How can a small helical protein cover a surface where greasy and aromatic side chains lie among charged ones? It has to bury the former while leaving the latter a partner or access to water. Here that surface is a mostly helical site on a TetR-family transcriptional regulator from Enterobacterales.

Target: MKLKSRQQENSEQTRLALLEAGQYLFVNQCYYDVSIDEISRYARVTKGAFYHHFSNKKALLRECYLLQVKHAVQKLDEVPTYDDKWQELTALFSLCVDHIYQCKNELIPLQEVISVLGWKEWEEIDANILIPRIQHCVDILFAEKTDLCLFTGYCGEFNLWFYYSYCYQSKK

Starting minibinder: PPPSLREIFRDFLFDVHYDVLYYDGGGGEEARRRREKRLRFKAAILRYLAARNNVDLDDEDAARLLR

A model of the two together, with the target as the first chain:
């Protein structure tokens, strides 16, 4: 653990308080109705302290959303490593879906995030944090694929005749 | 061209968040919709893998392979 000055500790506490205020207010109000005055009052800091840490309300929203995604990704670490990468991918997927449904009243609405930050910035945040775990599973599935039989094993109910036809086509 | 893995995941997240925002269904209906979204994602991944092996699957064929 790095040693920090009292100034650095107080500044980090102020920044965290502002992030907590933003996370609460942006979840519970329309983004455009939340004021910097309201954020500062909730965090029990001055507007000067707000501007010391964030250039504007949009900058705070960005960091609040980044934390929201990072917390979701931390739950993905609870998914164990499986030998069957289809099973692992399915578990990761199910956890993502379950988290979003379970936390729906605690998440900043995606519509507001995209409306304020734009599609490109939203995609960069989600993709840079979430995609590597999914990509890892997919890369292994691709490297291990030799026949459609592996896919049928994961599906469970596929017609072997259709699989045989697919294998002839895929080799070309 | 077929969608990238990034595009597949992006579209999936958008769809799930949209569903959460606009559907307040009770347990059974919500559970059914969640299962359907998982199936559609797995089908998209299967199509992505097939395309990388020069095999063109449509959504219905991918869904049958997963059932």
């Amino acid at each position: 653990m790095k040693l920090k000055s009292r100034q650095q500790e107080n500044s980090e506490q102020t920044r965290l308080a502002l992030l907590e205020a933003g996370q609460y207010l942006f979840v519970n109000q329309c983004y455009y109705d939340v004021s910097i005055d309201e954020i500062s009052r909730y965090a029990r800091v001055t507007k000067g302290a707000f501007y010391h840490h964030f250039s504007n309300k949009k900058a705070l929203l960005r960091e609040c959303y980044l934390l929201q995604v990072k917390h979701a990704v931390q739950k993905l670490d609870e998914v164990p490593t499986y030998d069957d990468k289809w099973q692992e991918l399915t578990a990761l997927f199910s956890l993502c879906v379950d988290h979003i449904y379970q936390c729906k009243n605690e998440l900043i609405p995606l519509q507001e995030v995209i409306s304020v930050l734009g599609w490109k910035e939203w995609e960069e945040i989600d993709a840079n944090i979430l995609i590597p775990r999914i990509q890892h599973c997919v890369d292994i599935l691709f490297a291990e694929k030799t026949d459609l039989c592996l896919f049928t094993g994961y599906c469970g109910e596929f017609n072997l005749w259709f699989y045989y036809s697919y294998c002839y086509q895929s080799k070309k | 061209p077929p969608p990238s893995l990034r595009e597949i995941f992006r579209d999936f997240l958008f769809d799930v968040h949209y569903d959460v925002l606009y559907y307040d269904g009770g347990g059974g209906e919500e559970a059914r919709r969640r299962r359907e979204k998982r199936l559609r994602f797995k089908a998209a991944i299967l199509r992505y893998l097939a395309a990388r092996n020069n095999v063109d699957l449509d959504d219905e064929d991918a869904a049958r392979l997963l059932r």

Every structure and binding outcome described here is computed, not measured. Each candidate is made from the parent, the best design so far. Edited positions are the binder's, while names such as F93 mean target residues unless marked otherwise.

What follows from R to Y at position 6, K to A at 37 and R to E at 52?

Prediction: The candidate scores below the parent. Both arginines lose salt bridges, to E123 and D139, although their replacements still touch the target. Position 37 had little contact to lose. The missing charge pairs are a plausible cause, but no edit is isolated.

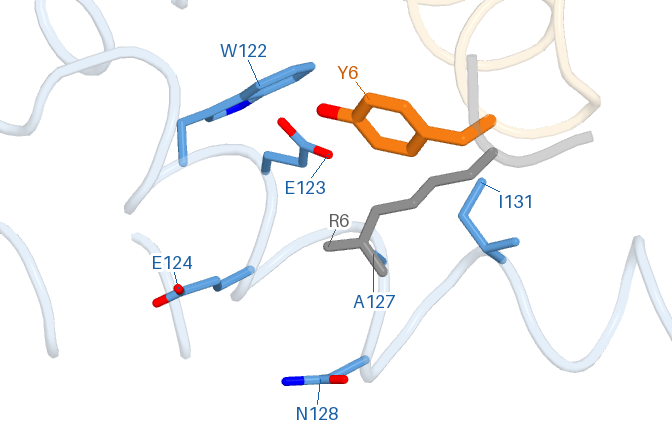
R to Y at position 6 near E123, A127 and I131, with the old side chain gray, the new orange and target residues blue. Throughout, dashed lines are the polar contacts of just the one model drawn; the text counts only contacts that most of the models share.

What about V to Y at position 20, R to I at 34 and I to L at 45?

Prediction: Predicted affinity decreases sharply, and no reliable pose emerges. In the parent, valine sits against I100, Y101 and K104, arginine pairs with D98, and isoleucine meets W86 and V138. Crowding by tyrosine or loss of the salt bridge could be responsible.

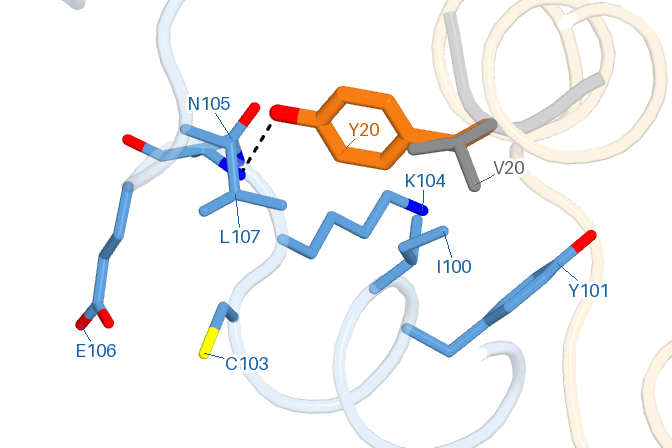
V to Y at position 20, with I100, Y101 and K104.

Does E to K at position 30 matter?

Prediction: The candidate scores level with the parent. Glutamate rested against Y101, whereas lysine brings a like charge near K104, apparently at little cost.

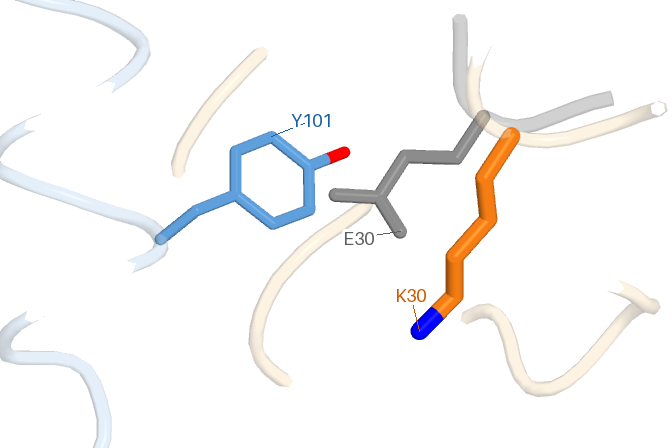
E to K at position 30, beside Y101.

And R to D at position 67?

Prediction: Predicted affinity hardly moves. The terminal arginine only grazes E157 and aspartate finds no lasting partner, so little seems at stake.

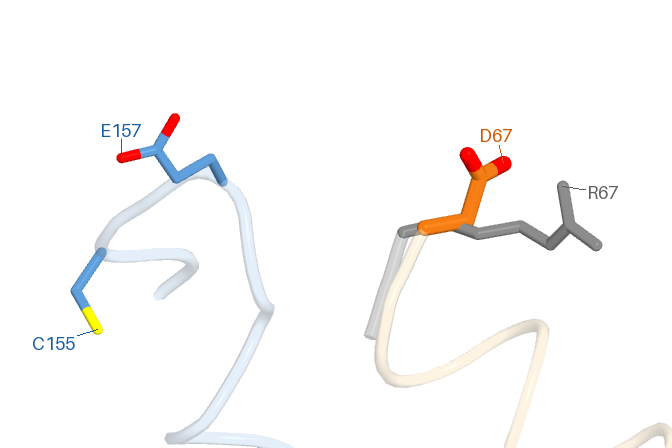
R to D at position 67, with C155 and E157.

How do I to D at position 45 and R to Y at 67 fare?

Prediction: This candidate is predicted to bind far worse and cannot be placed with confidence. The likelier cause is aspartate, since burying a charge against W86 and V138 would be costly.

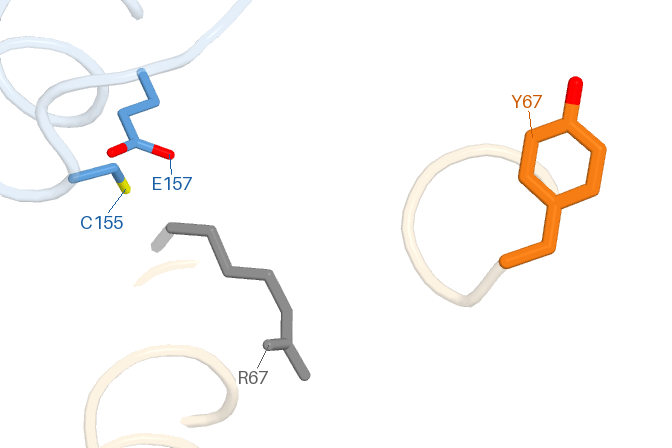
R to Y at position 67, laid onto the parent's pose near C155 and E157.

What comes of V to A at position 20 with N to R at 53?

Prediction: Predicted affinity increases, and both edits carry forward. Alanine keeps valine's neighbors. Where asparagine only brushed the target, the longer arginine lies along F142, K145 and L148, hydrogen-bonds to the F142 backbone and forms a salt bridge with D147. This suggests arginine contributes, though neither edit is tested alone.

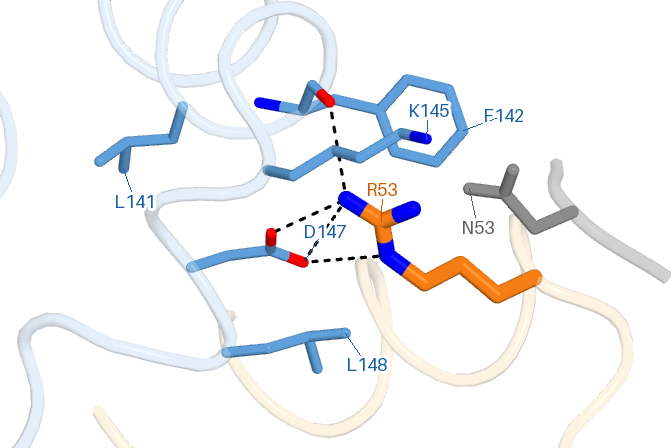
N to R at position 53, with F142, K145, D147 and L148.

What does F to Y at position 14 do?

Prediction: The candidate is predicted to bind about as well as the parent, which stays. The ring keeps I114 and W119 and adds contact with Q111, so the hydroxyl seems merely tolerated.

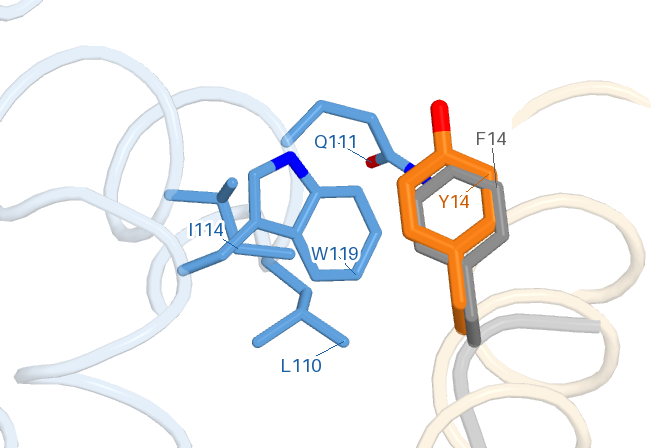
F to Y at position 14, among Q111, I114 and W119.

How about L to S at position 5, Y to W at 23 and R to F at 67?

Prediction: The candidate scores far below the parent, with no trustworthy pose. Leucine nestled against I134, Q135 and V138, while the other two positions scarcely reached the target. Small, polar serine may leave that patch uncovered.

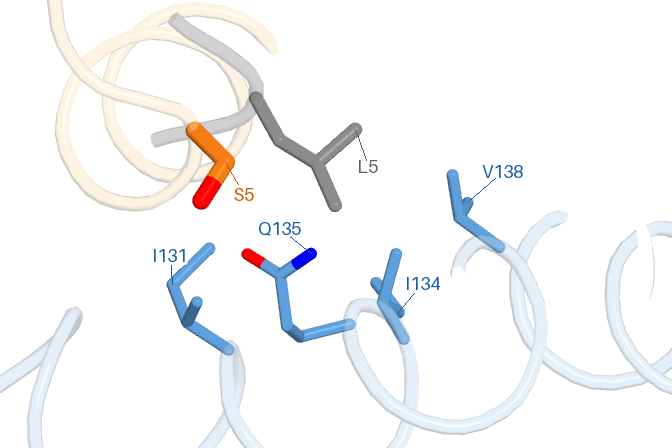
L to S at position 5, laid onto the parent's pose near I134, Q135 and V138.

What if F to Y at position 14 accompanies H to I at 17?

Prediction: The candidate is predicted to bind worse. Tyrosine now meets L110, Q111 and I114 but leaves W119, while isoleucine keeps histidine's partners, I100 and L110. Tyrosine alone was neutral, which points to isoleucine or the combination.

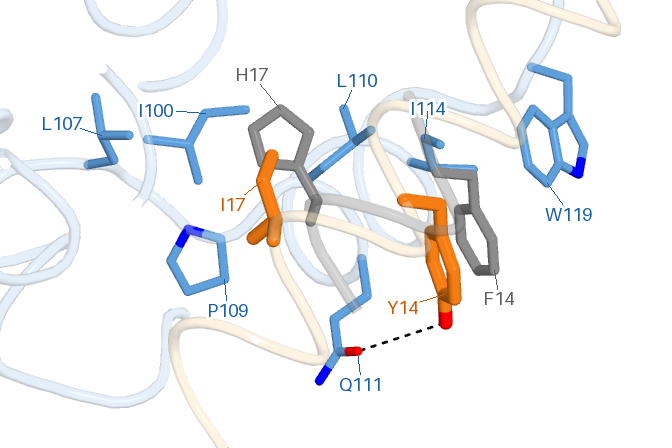
F to Y at position 14 and H to I at 17, with I100, L110, I114 and W119.

Where does L to Q at position 21 lead?

Prediction: The candidate scores above the parent and replaces it. Leucine leaned on P109, which glutamine only skims. Elsewhere, binder F12, R38 and K42 gain contacts with target C96, V97 and F93, respectively. A polar side chain may suit this edge, but the local contacts do not explain the gain.

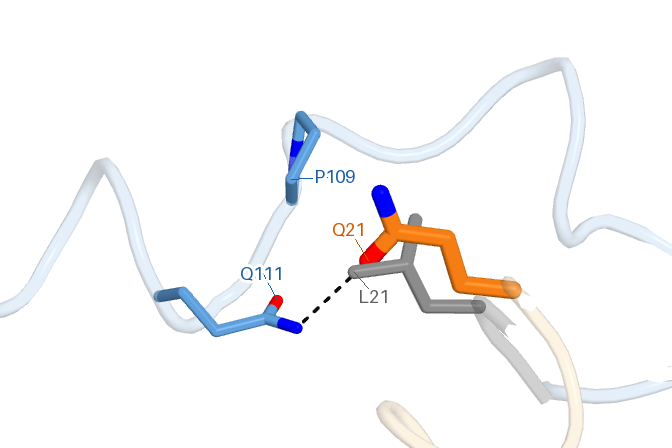
L to Q at position 21, near P109 and Q111.

What happens with H to I at position 17, R to V at 38 and K to L at 42?

Prediction: Predicted affinity increases, and all three edits are kept. Valine gives up a hydrogen bond to S94 and a salt bridge with D98, settling against F93 and S94. Leucine retains W86 and trades F93 for L89 and T90. Nonpolar side chains plausibly suit this aromatic patch. Isoleucine still touches I100 and L110, and given its earlier showing, it may simply be carried along.

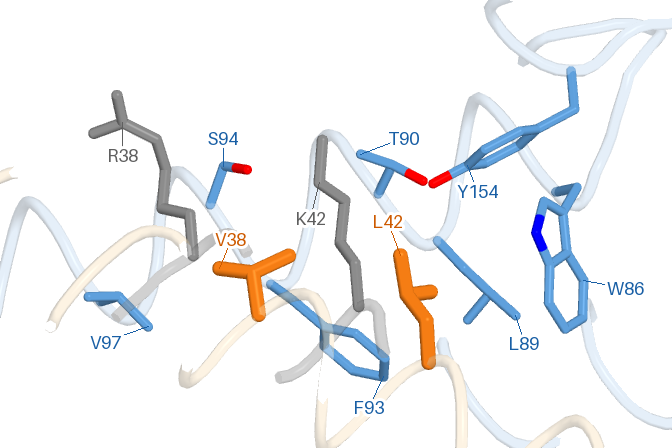
R to V at position 38 and K to L at 42, with W86, L89, T90, F93 and S94.

How does this parent respond to F to Y at position 14?

Prediction: Predicted affinity is essentially unchanged. Either ring contacts L110, I114, W119 and W122, and the hydroxyl gains no partner.

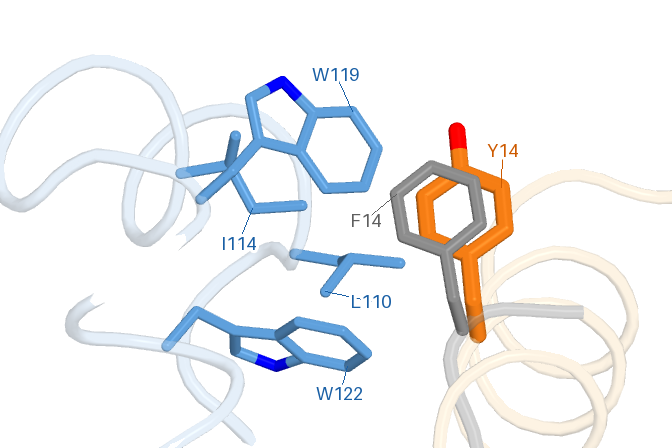
F to Y at position 14, with L110, I114, W119 and W122.

What of F to Y at position 14, Y to L at 18 and Y to F at 23?

Prediction: The candidate scores about even with the parent. Position 14 keeps its neighbors, leucine engages L110 and Q111 more closely, and phenylalanine grazes K104. Binder Q21 and Y22 lose hydrogen bonds to the target backbone, perhaps offsetting the new packing.

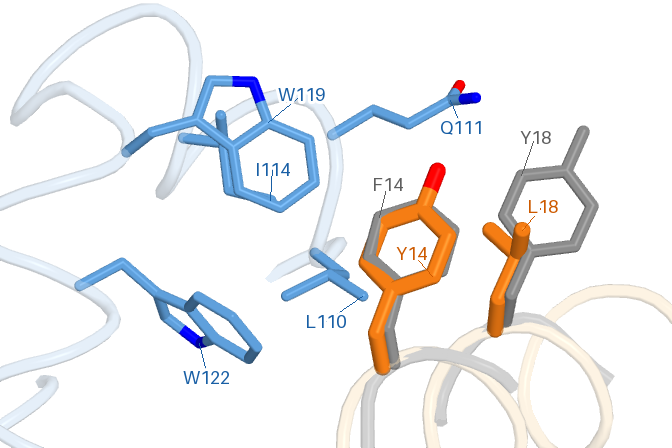
F to Y at position 14 and Y to L at 18, near L110, Q111 and W119.

Does pairing F to Y at position 14 with E to A at 36 make a difference?

Prediction: The candidate is predicted to bind much like the parent. The ring's contacts persist, and neither residue at 36 steadily touches the target.

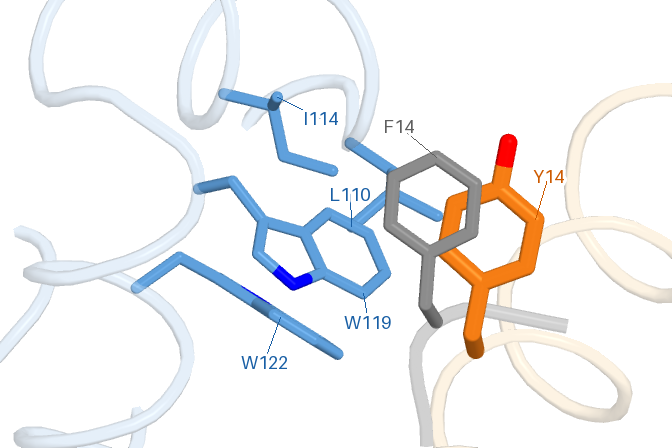
F to Y at position 14, beside I114, W119 and W122.

What results from F to L at position 9 and Y to L at 18?

Prediction: Predicted affinity holds steady. Leucine at 9 reaches the same F93, L130, I131 and I134, suggesting that a ring is optional there. Leucine at 18 rests on L110, while the two backbone hydrogen bonds again disappear.

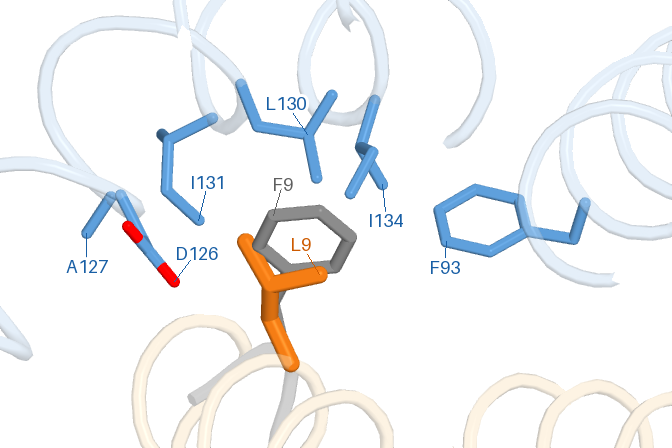
F to L at position 9, among F93, L130, I131 and I134.

And Y to L at position 18 with R to A at 40?

Prediction: The candidate scores on a par with the parent. Position 40 has no lasting contact before or after, and closer packing against L110 once more comes with the loss of those hydrogen bonds.

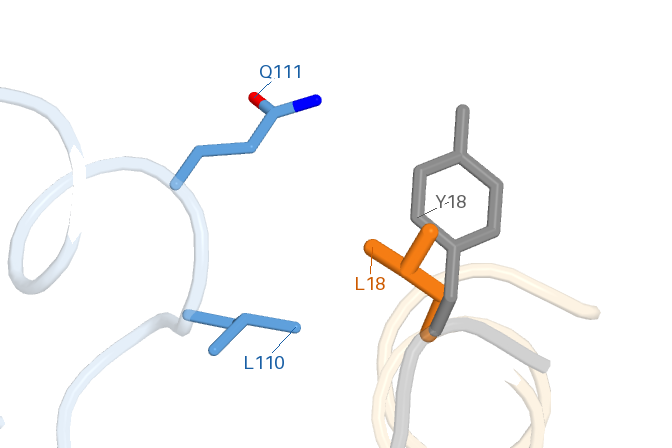
Y to L at position 18, near L110 and Q111.

The best design overall carries binder residues I17, A20, Q21, V38, L42 and R53, and is predicted to bind far better than the start, with a confidently modelled interface.

Final sequence: PPPSLREIFRDFLFDVIYDAQYYDGGGGEEARRRREKVLRFLAAILRYLAARRNVDLDDEDAARLLR

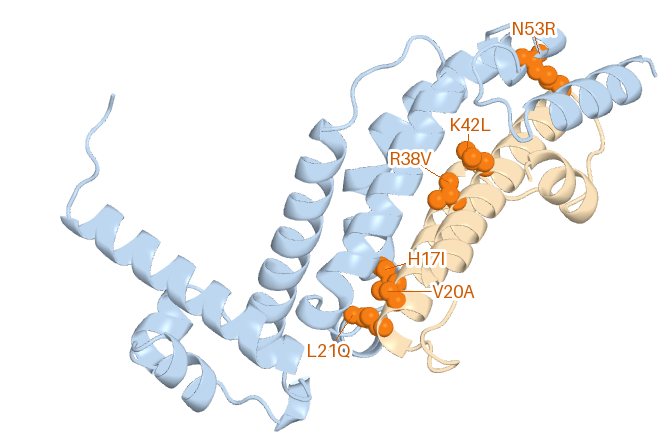
The final complex, with the target pale blue, the binder pale orange and side chains that differ from the start as orange spheres.

The predictions favor a nonpolar face across two binder helices. On the first, leucine at 5 and phenylalanine or leucine at 9 cover the patch around I134, positions 12 and 16 cover V97, and phenylalanine or tyrosine at 14 meets W119. On the second, they favor nonpolar side chains at 38, 41, 42, 45 and 49, facing F93, W86 and V138.

At the rim, the favored design keeps arginines at 6 and 10 for E123 and at 34 for D98. It also has a small residue at 20, with glutamine at 21 and arginine at 53 hydrogen-bonding to the target backbone. The predictions argue against polar residues at 5 or 45, bulk at 20 and removing the arginines at 6, 34 or 52, although each of these warnings comes from edits made in combination.